Engineer: Our target is the N-terminal SAM-like domain of an Arthrobacter phage integrase: MDPADLPAAAPAINEVLARFLEHCCRGRQPVTVDRYLRINEHLKLFLETRGQDHVCAEDARWLAFERQFQPYGAFCRLLRADALLAALPEFLGGSWLMPHGVDCRVQASQSSRLVHWLICRGLVDFRRQQQDLVRFRAALDARQAK

The starting design is a 75-residue minibinder: SEVERRLADIHQAFRLMRIYFVKDPDDAEELDQYQSEADRLMDEVSGESDAERIRELFDQLDELLDELIEKMRGR

Structure prediction before any mutation:
Amino acid sequence: MDPADLPAAAPAINEVLARFLEHCCRGRQPVTVDRYLRINEHLKLFLETRGQDHVCAEDARWLAFERQFQPYGAFCRLLRADALLAALPEFLGGSWLMPHGVDCRVQASQSSRLVHWLICRGLVDFRRQQQDLVRFRAALDARQAK
Amino acid sequence: SEVERRLADIHQAFRLMRIYFVKDPDDAEELDQYQSEADRLMDEVSGESDAERIRELFDQLDELLDELIEKMRGR
Repeated sequence: MDPADLPAAAPAINEVLARFLEHCCRGRQPVTVDRYLRINEHLKLFLETRGQDHVCAEDARWLAFERQFQPYGAFCRLLRADALLAALPEFLGGSWLMPHGVDCRVQASQSSRLVHWLICRGLVDFRRQQQDLVRFRAALDARQAK
Repeated sequence: SEVERRLADIHQAFRLMRIYFVKDPDDAEELDQYQSEADRLMDEVSGESDAERIRELFDQLDELLDELIEKMRGR
């Protein structure tokens, strides 16, 4: 059995997002697919820019070390769904809100579907990520109150 | 206390499952059945003073939660 056939560790955020997009885009009209892709690129930019503030010191140090050698996409290449979930509340507010009204609304709904999908795939769960799930729900609710 | 913290964590897990997984009345009914059994076990924990018995009750609560999560993920 070659190394490529061994069971893989938990997938990195890049793979997680690619799988999620395939799921979301199935059967959708081109304009909807383009919107999902645009929002996904915005999310990846956010994660590469702000994600380190939401992870433990060990992961932040690992990320900083990797960026000295290959900075492009380091967050999404190295980190997993738990880091993605931890960062999502900030993505939903402030300066990271999408400027176009439809994109902004779909930003929230796509993020909500992403979190639901992460739970269904067993990549996060109600016992290990309780606080992050509470924070994510609070961020969604805060958007709707406005 | 540790017991109070663990009970609160279990209550929160059920609240989160209801928020994230319940889409229709059948999901709500199934979660309600598990909630009822969990509530019975948590009431027993609250009235129990023996540490070994409390641990056994939490093991049963953990098994109940694991079963529910598995069922909800399979939908």

How does it sit?

Analyst: All structures and binding effects here are computed predictions, not laboratory measurements. Residues I number above 100 are the target's, and the rest are the binder's. Helix 1 lays Leu16, Met17, Tyr20 and Phe21 across a largely hydrophobic patch including Ile119, Phe126 and Leu133. Helix 3 runs alongside, with Asp62 and Asp66 reaching Arg127. This is our reference until something outranks it.

Engineer: What happens with V3T, A51P and D66N?

Analyst: Only Asp66 has a steady contact, its salt bridge to Arg127. The variant ranks higher and becomes the reference. None of the new residues holds the target, though Arg73 gains a hydrogen bond to the Ile119 backbone. That bridge seems dispensable, but no single mutation can take credit.

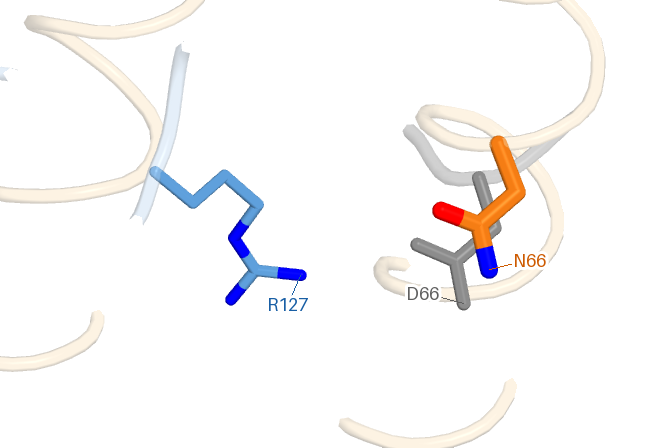
D66N is shown near Arg127, with the old side chain gray, the new orange and the target blue. These views use one predicted model apiece and draw its polar contacts as dashes; the description keeps to bonds found in a majority of the models.

Engineer: And Q12E, L16I, F21S and D62N?

Analyst: Gln12 touches Gln130, Leu16 and Phe21 cover the hydrophobic patch, and Asp62 pairs with Arg127. This step ranks far lower, with no reliable pose. Losing hydrophobic surface and a charge pair together may be responsible.

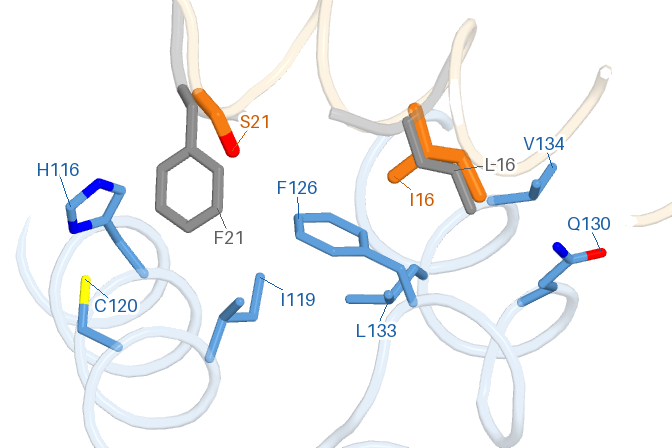
L16I and F21S are overlaid on the reference pose near Ile119, Phe126 and Leu133.

Engineer: What about Y20W with I69Q?

Analyst: Tyr20 nestles among Val115, Ile119, Phe126, Leu133 and Phe136, while Ile69 meets Phe126. The pair ranks far lower and cannot be placed confidently. Tryptophan may be too bulky, or glutamine too polar.

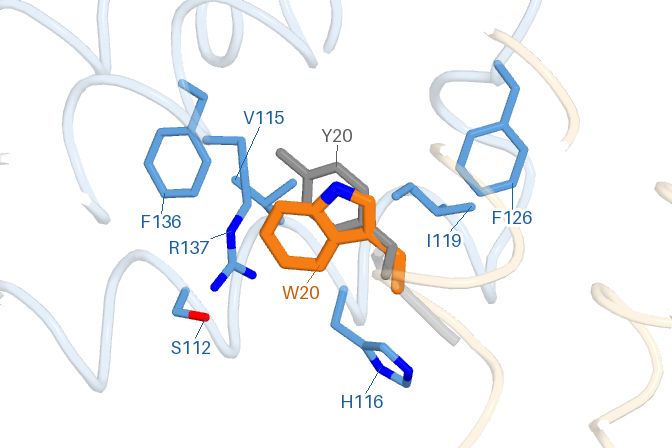
Y20W appears among Val115, Ile119 and Phe136.

Engineer: How do L16V and L65F fare?

Analyst: Leu16 spans Phe126, Gln130, Leu133 and Val134, and Leu65 leans on Arg127. The design ranks lower. Phe65 adds contact with Phe126, but Val16 loses Gln130 and Val134, suggesting that leucine's longer reach matters.

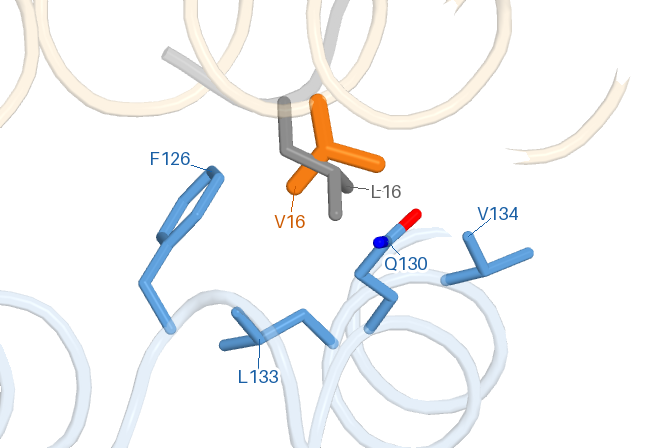
L16V is drawn with Phe126, Gln130, Leu133 and Val134.

Engineer: What do R15A and F21L do?

Analyst: Arg15 has no lasting contact, whereas Phe21 lies against His116, Ile119, Cys120 and Phe126. This ranks far higher, and both mutations carry forward. Leu21 touches only Phe126, Gln12 gains hydrogen bonds to Gln130 and Gln131, and Ile69 reaches Arg127. A smaller hydrophobic residue may let the helix settle better, although R15A could contribute.

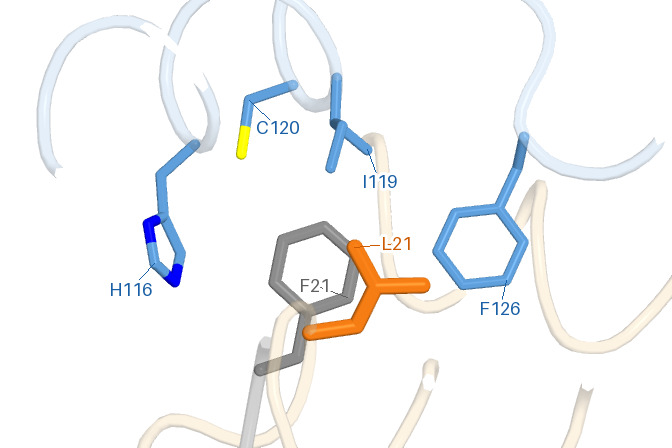
F21L is shown beside His116, Ile119, Cys120 and Phe126.

Engineer: From that reference, what about Q12N, L16Y and I69D?

Analyst: Gln12 makes those new bonds, and Leu16 and Ile69 both contact Phe126. The result ranks far lower, its placement uncertain. Tyrosine may crowd the patch, and aspartate would put charge against an aromatic ring.

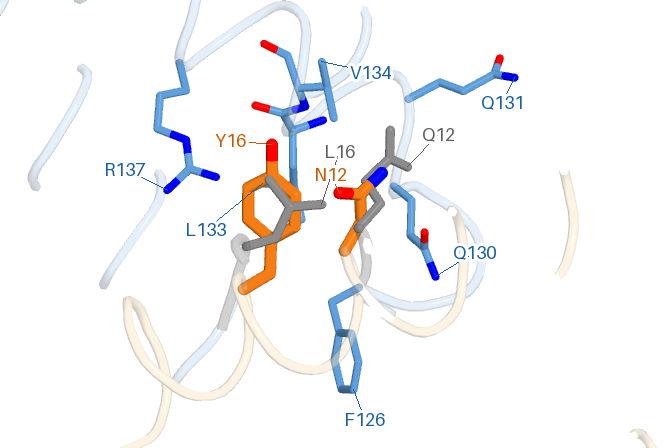
L16Y and Q12N appear near Phe126, Gln130, Gln131 and Val134.

Engineer: And Y20F with S36A?

Analyst: Tyr20 fills its pocket and hydrogen-bonds to the Leu133 and Arg137 backbones, while Ser36 is off the interface. This variant ranks far lower. Phe20 keeps most of the packing without those bonds, and Asp9, Leu21 and Arg73 each lose a contact. Which difference matters is unclear.

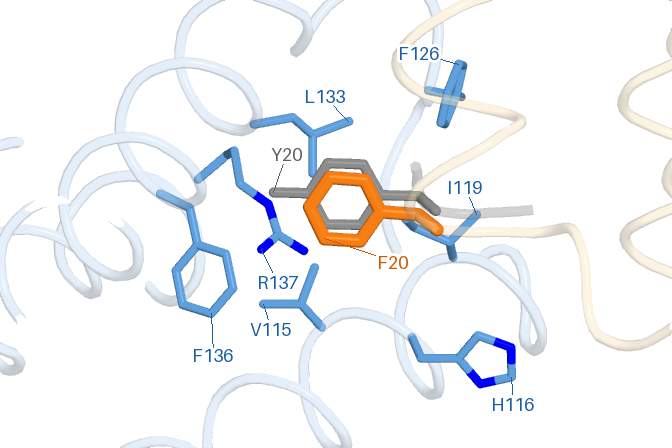
Y20F is drawn with Leu133, Phe136 and Arg137.

Engineer: Suppose Y20F comes with A13S, R40A and G47A?

Analyst: Tyr20 sits as before, Ala13 grazes Phe126, Arg127 and Gln130, and the other two have no steady contacts. The combination ranks far lower. Phe20 lacks the hydroxyl's bonds, and Ser13 bonds to Gln130 while Gln12 stops doing so. Competition for Gln130 is one possible cost.

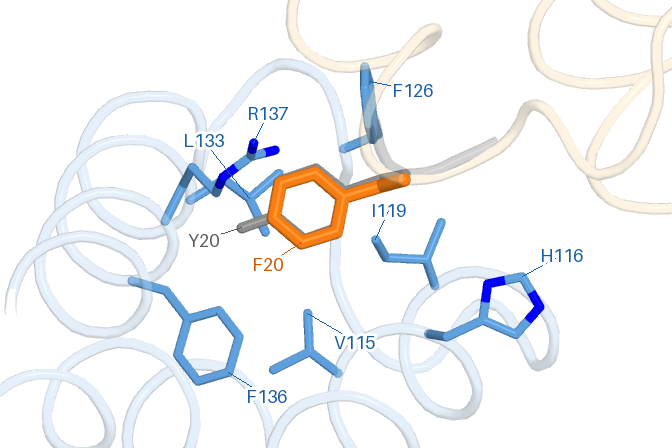
Y20F is shown among Val115, His116, Ile119 and Leu133.

Engineer: Where do Q12N and I69V land?

Analyst: Gln12 bonds to Gln130 and Gln131, and Ile69 contacts Phe126 and Arg127. Shortening both ranks lower. Asn12 merely brushes Gln130 and Val69 keeps only Phe126, so lost reach is the likely reason.

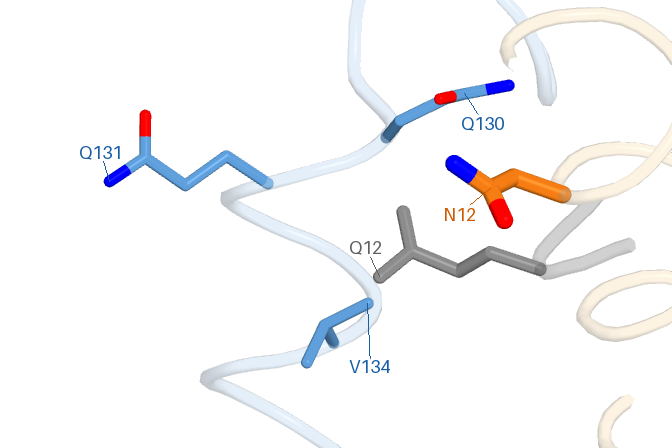
Q12N appears beside Gln130, Gln131 and Val134.

Engineer: What about L16S and L65Q?

Analyst: Leu16 sits on the hydrophobic patch, and Leu65 just skims Arg127. The step ranks far lower, without a dependable pose. Small, polar serine probably cannot replace leucine's packing, though Gln65 may also hurt.

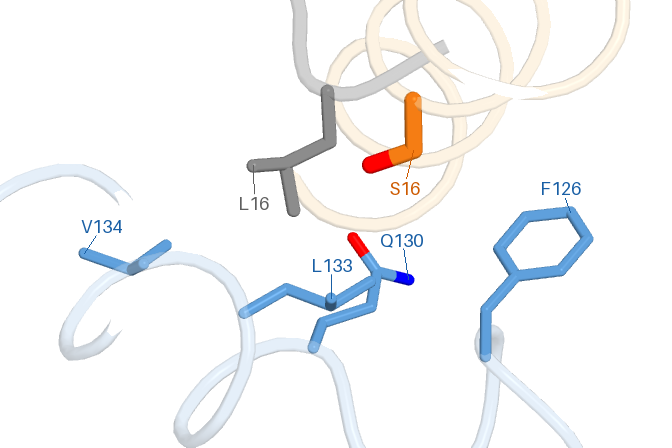
L16S is shown with Phe126, Gln130, Leu133 and Val134.

Engineer: And Q12L with M17F?

Analyst: Gln12 bonds to the two target glutamines, and Met17 rests on Phe126. Together the mutations rank lower. Leu12 touches Gln130 and Val134, but its side chain cannot hydrogen-bond. Phe17 meets Phe126 while Leu21 and Ile69 lose it, perhaps through crowding.

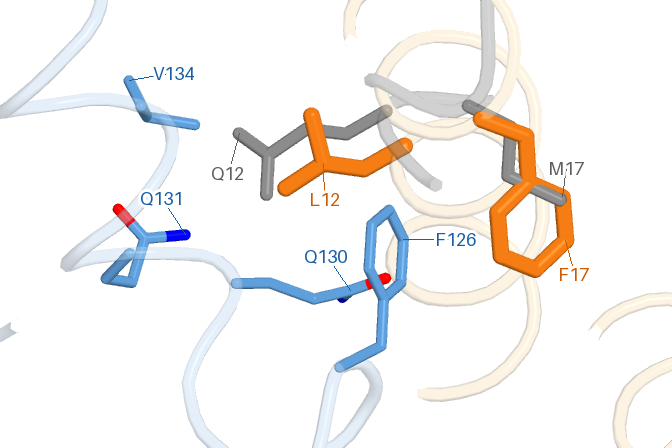
Q12L and M17F are drawn near Phe126, Gln130 and Gln131.

Engineer: How do A13E and L65I compare?

Analyst: Both original residues only graze the target around Arg127. The variant ranks far lower. Glu13 gains a salt bridge to Arg127 and Ile65 packs there too, but the Asp9 bond to Gln130, the Gln12 bond to Gln131 and the Ile19 contact with Arg137 disappear. A larger residue at 13 may shift helix 1, costing more than the bridge adds.

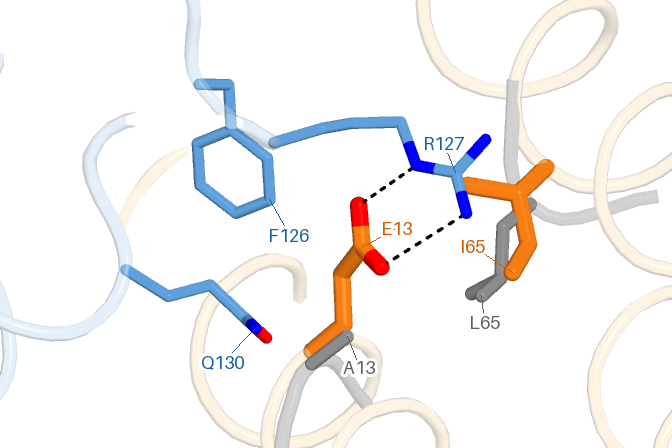
A13E and L65I appear with Phe126, Arg127 and Gln130.

Engineer: What about Y20F with Y34E, E37R and E44R?

Analyst: Tyr20 has its pocket and backbone bonds, while the other three, on helix 2, have no steady target contact. This ranks higher and becomes the reference. Phe20 keeps all five packing partners without hydrogen bonds, and the helix 2 replacements stay off the interface. So the hydroxyl is not essential. The accompanying mutations apparently decide how Y20F fares, in a way the contacts don't explain.

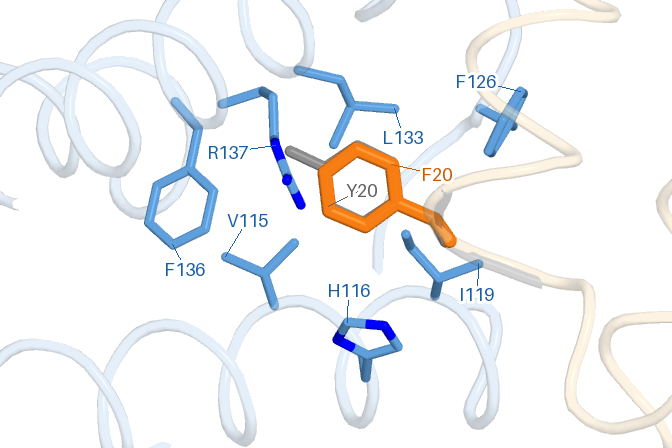
Y20F is drawn amid Val115, His116, Ile119, Leu133 and Phe136.

Engineer: And F14I, R40E, R44Q and M72L?

Analyst: None of the four residues steadily touches the target. The design ranks far lower and has no trustworthy pose. Contacts offer no explanation, though the binder's own packing or charge may matter.

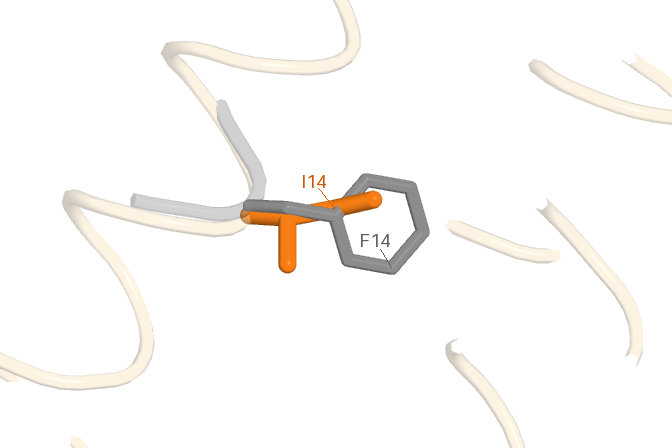
F14I is shown with no target residue close enough to draw.

Engineer: What follows from D9E, L21K and R73E?

Analyst: Asp9 bonds through its backbone to Gln130, Leu21 touches Phe126, and Arg73 meets Ile119 and bonds to the Cys120 backbone. This ranks far lower, with no settled placement. Lysine may suit Phe126 poorly, and glutamate cannot donate hydrogen bonds as arginine does.

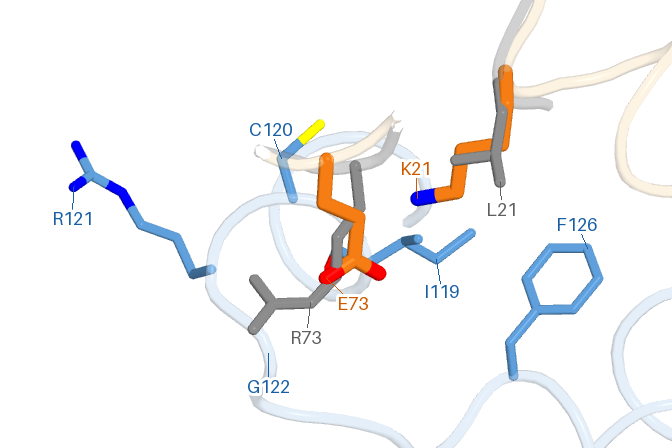
R73E and L21K are overlaid on the reference pose near Ile119, Cys120 and Phe126.

Engineer: How about Q12N, L16I, M17V and I19G?

Analyst: Gln12 holds the glutamines, Leu16 and Met17 share Phe126, and Ile19 lies against Arg137. The set ranks far lower, leaving the pose uncertain. Glycine and beta-branched residues may destabilize helix 1 while also reducing its reach.

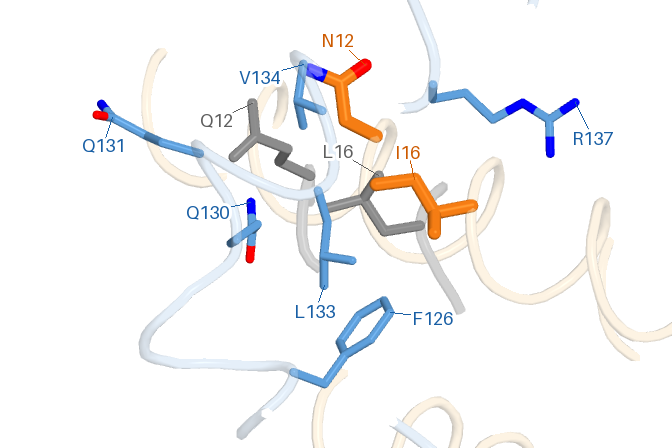
L16I and Q12N appear beside Phe126, Gln130, Gln131 and Leu133.

Engineer: And F20M, D62G and R73E?

Analyst: Phe20 fills the pocket, Asp62 pairs with Arg127, and Arg73 bonds to the Cys120 backbone. This step ranks far lower, and no convincing complex emerges. Plausibly, three separate anchors weaken at once.

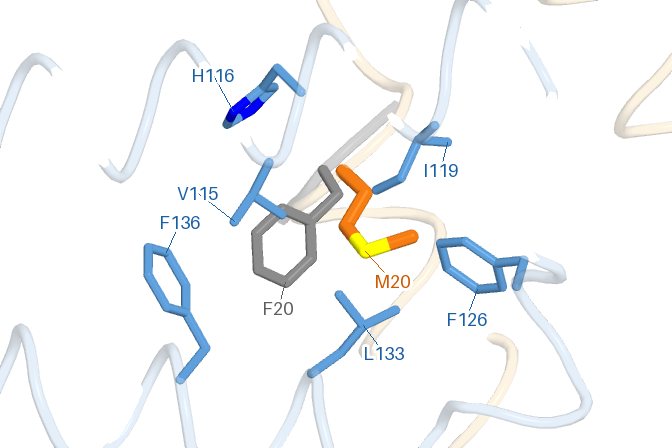
F20M is overlaid on the reference pose among Val115, Ile119, Leu133 and Phe136.

Engineer: Which design is best overall?

Analyst: The one carrying V3T, R15A, Y20F, F21L, Y34E, E37R, E44R, A51P and D66N: SETERRLADIHQAFALMRIFLVKDPDDAEELDQEQSRADRLMDRVSGESDPERIRELFDQLDELLNELIEKMRGR

It ranks far higher than the start, with a confidently predicted interface.

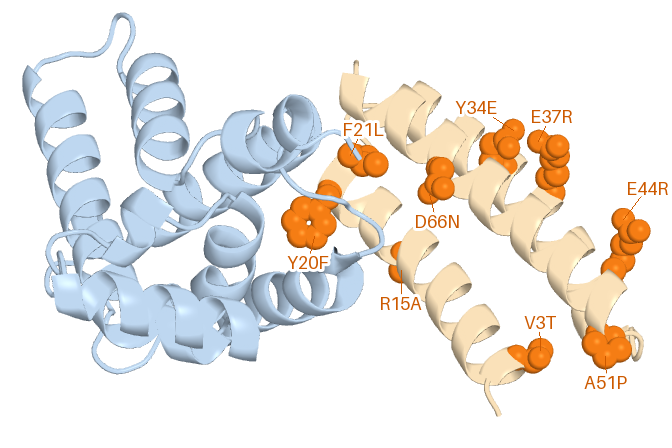
The final complex shows the target pale blue and the binder pale orange, with side chains that differ from the start as orange spheres.

Engineer: What does this target want from a binder?

Analyst: The predictions favor a hydrophobic face on helix 1: leucine at 16, a phenylalanine or tyrosine ring at 20 depending on context, and Met17 and Leu21 joining Ile69 of helix 3 around the target's Phe126. At the edges, they favor glutamine at 12 to reach Gln130 and Gln131, and a small alanine at 13. The best design also keeps Ile19 against Arg137, Asp62 paired with Arg127, and Arg73 at the Cys120 backbone.

Since the mutations come in groups, these preferences are inferences. They argue against shortening 12, 16 or 69, putting polar or charged side chains on the hydrophobic face, adding bulk at 16, 17 or 20, and assuming that positions away from the interface are free to change.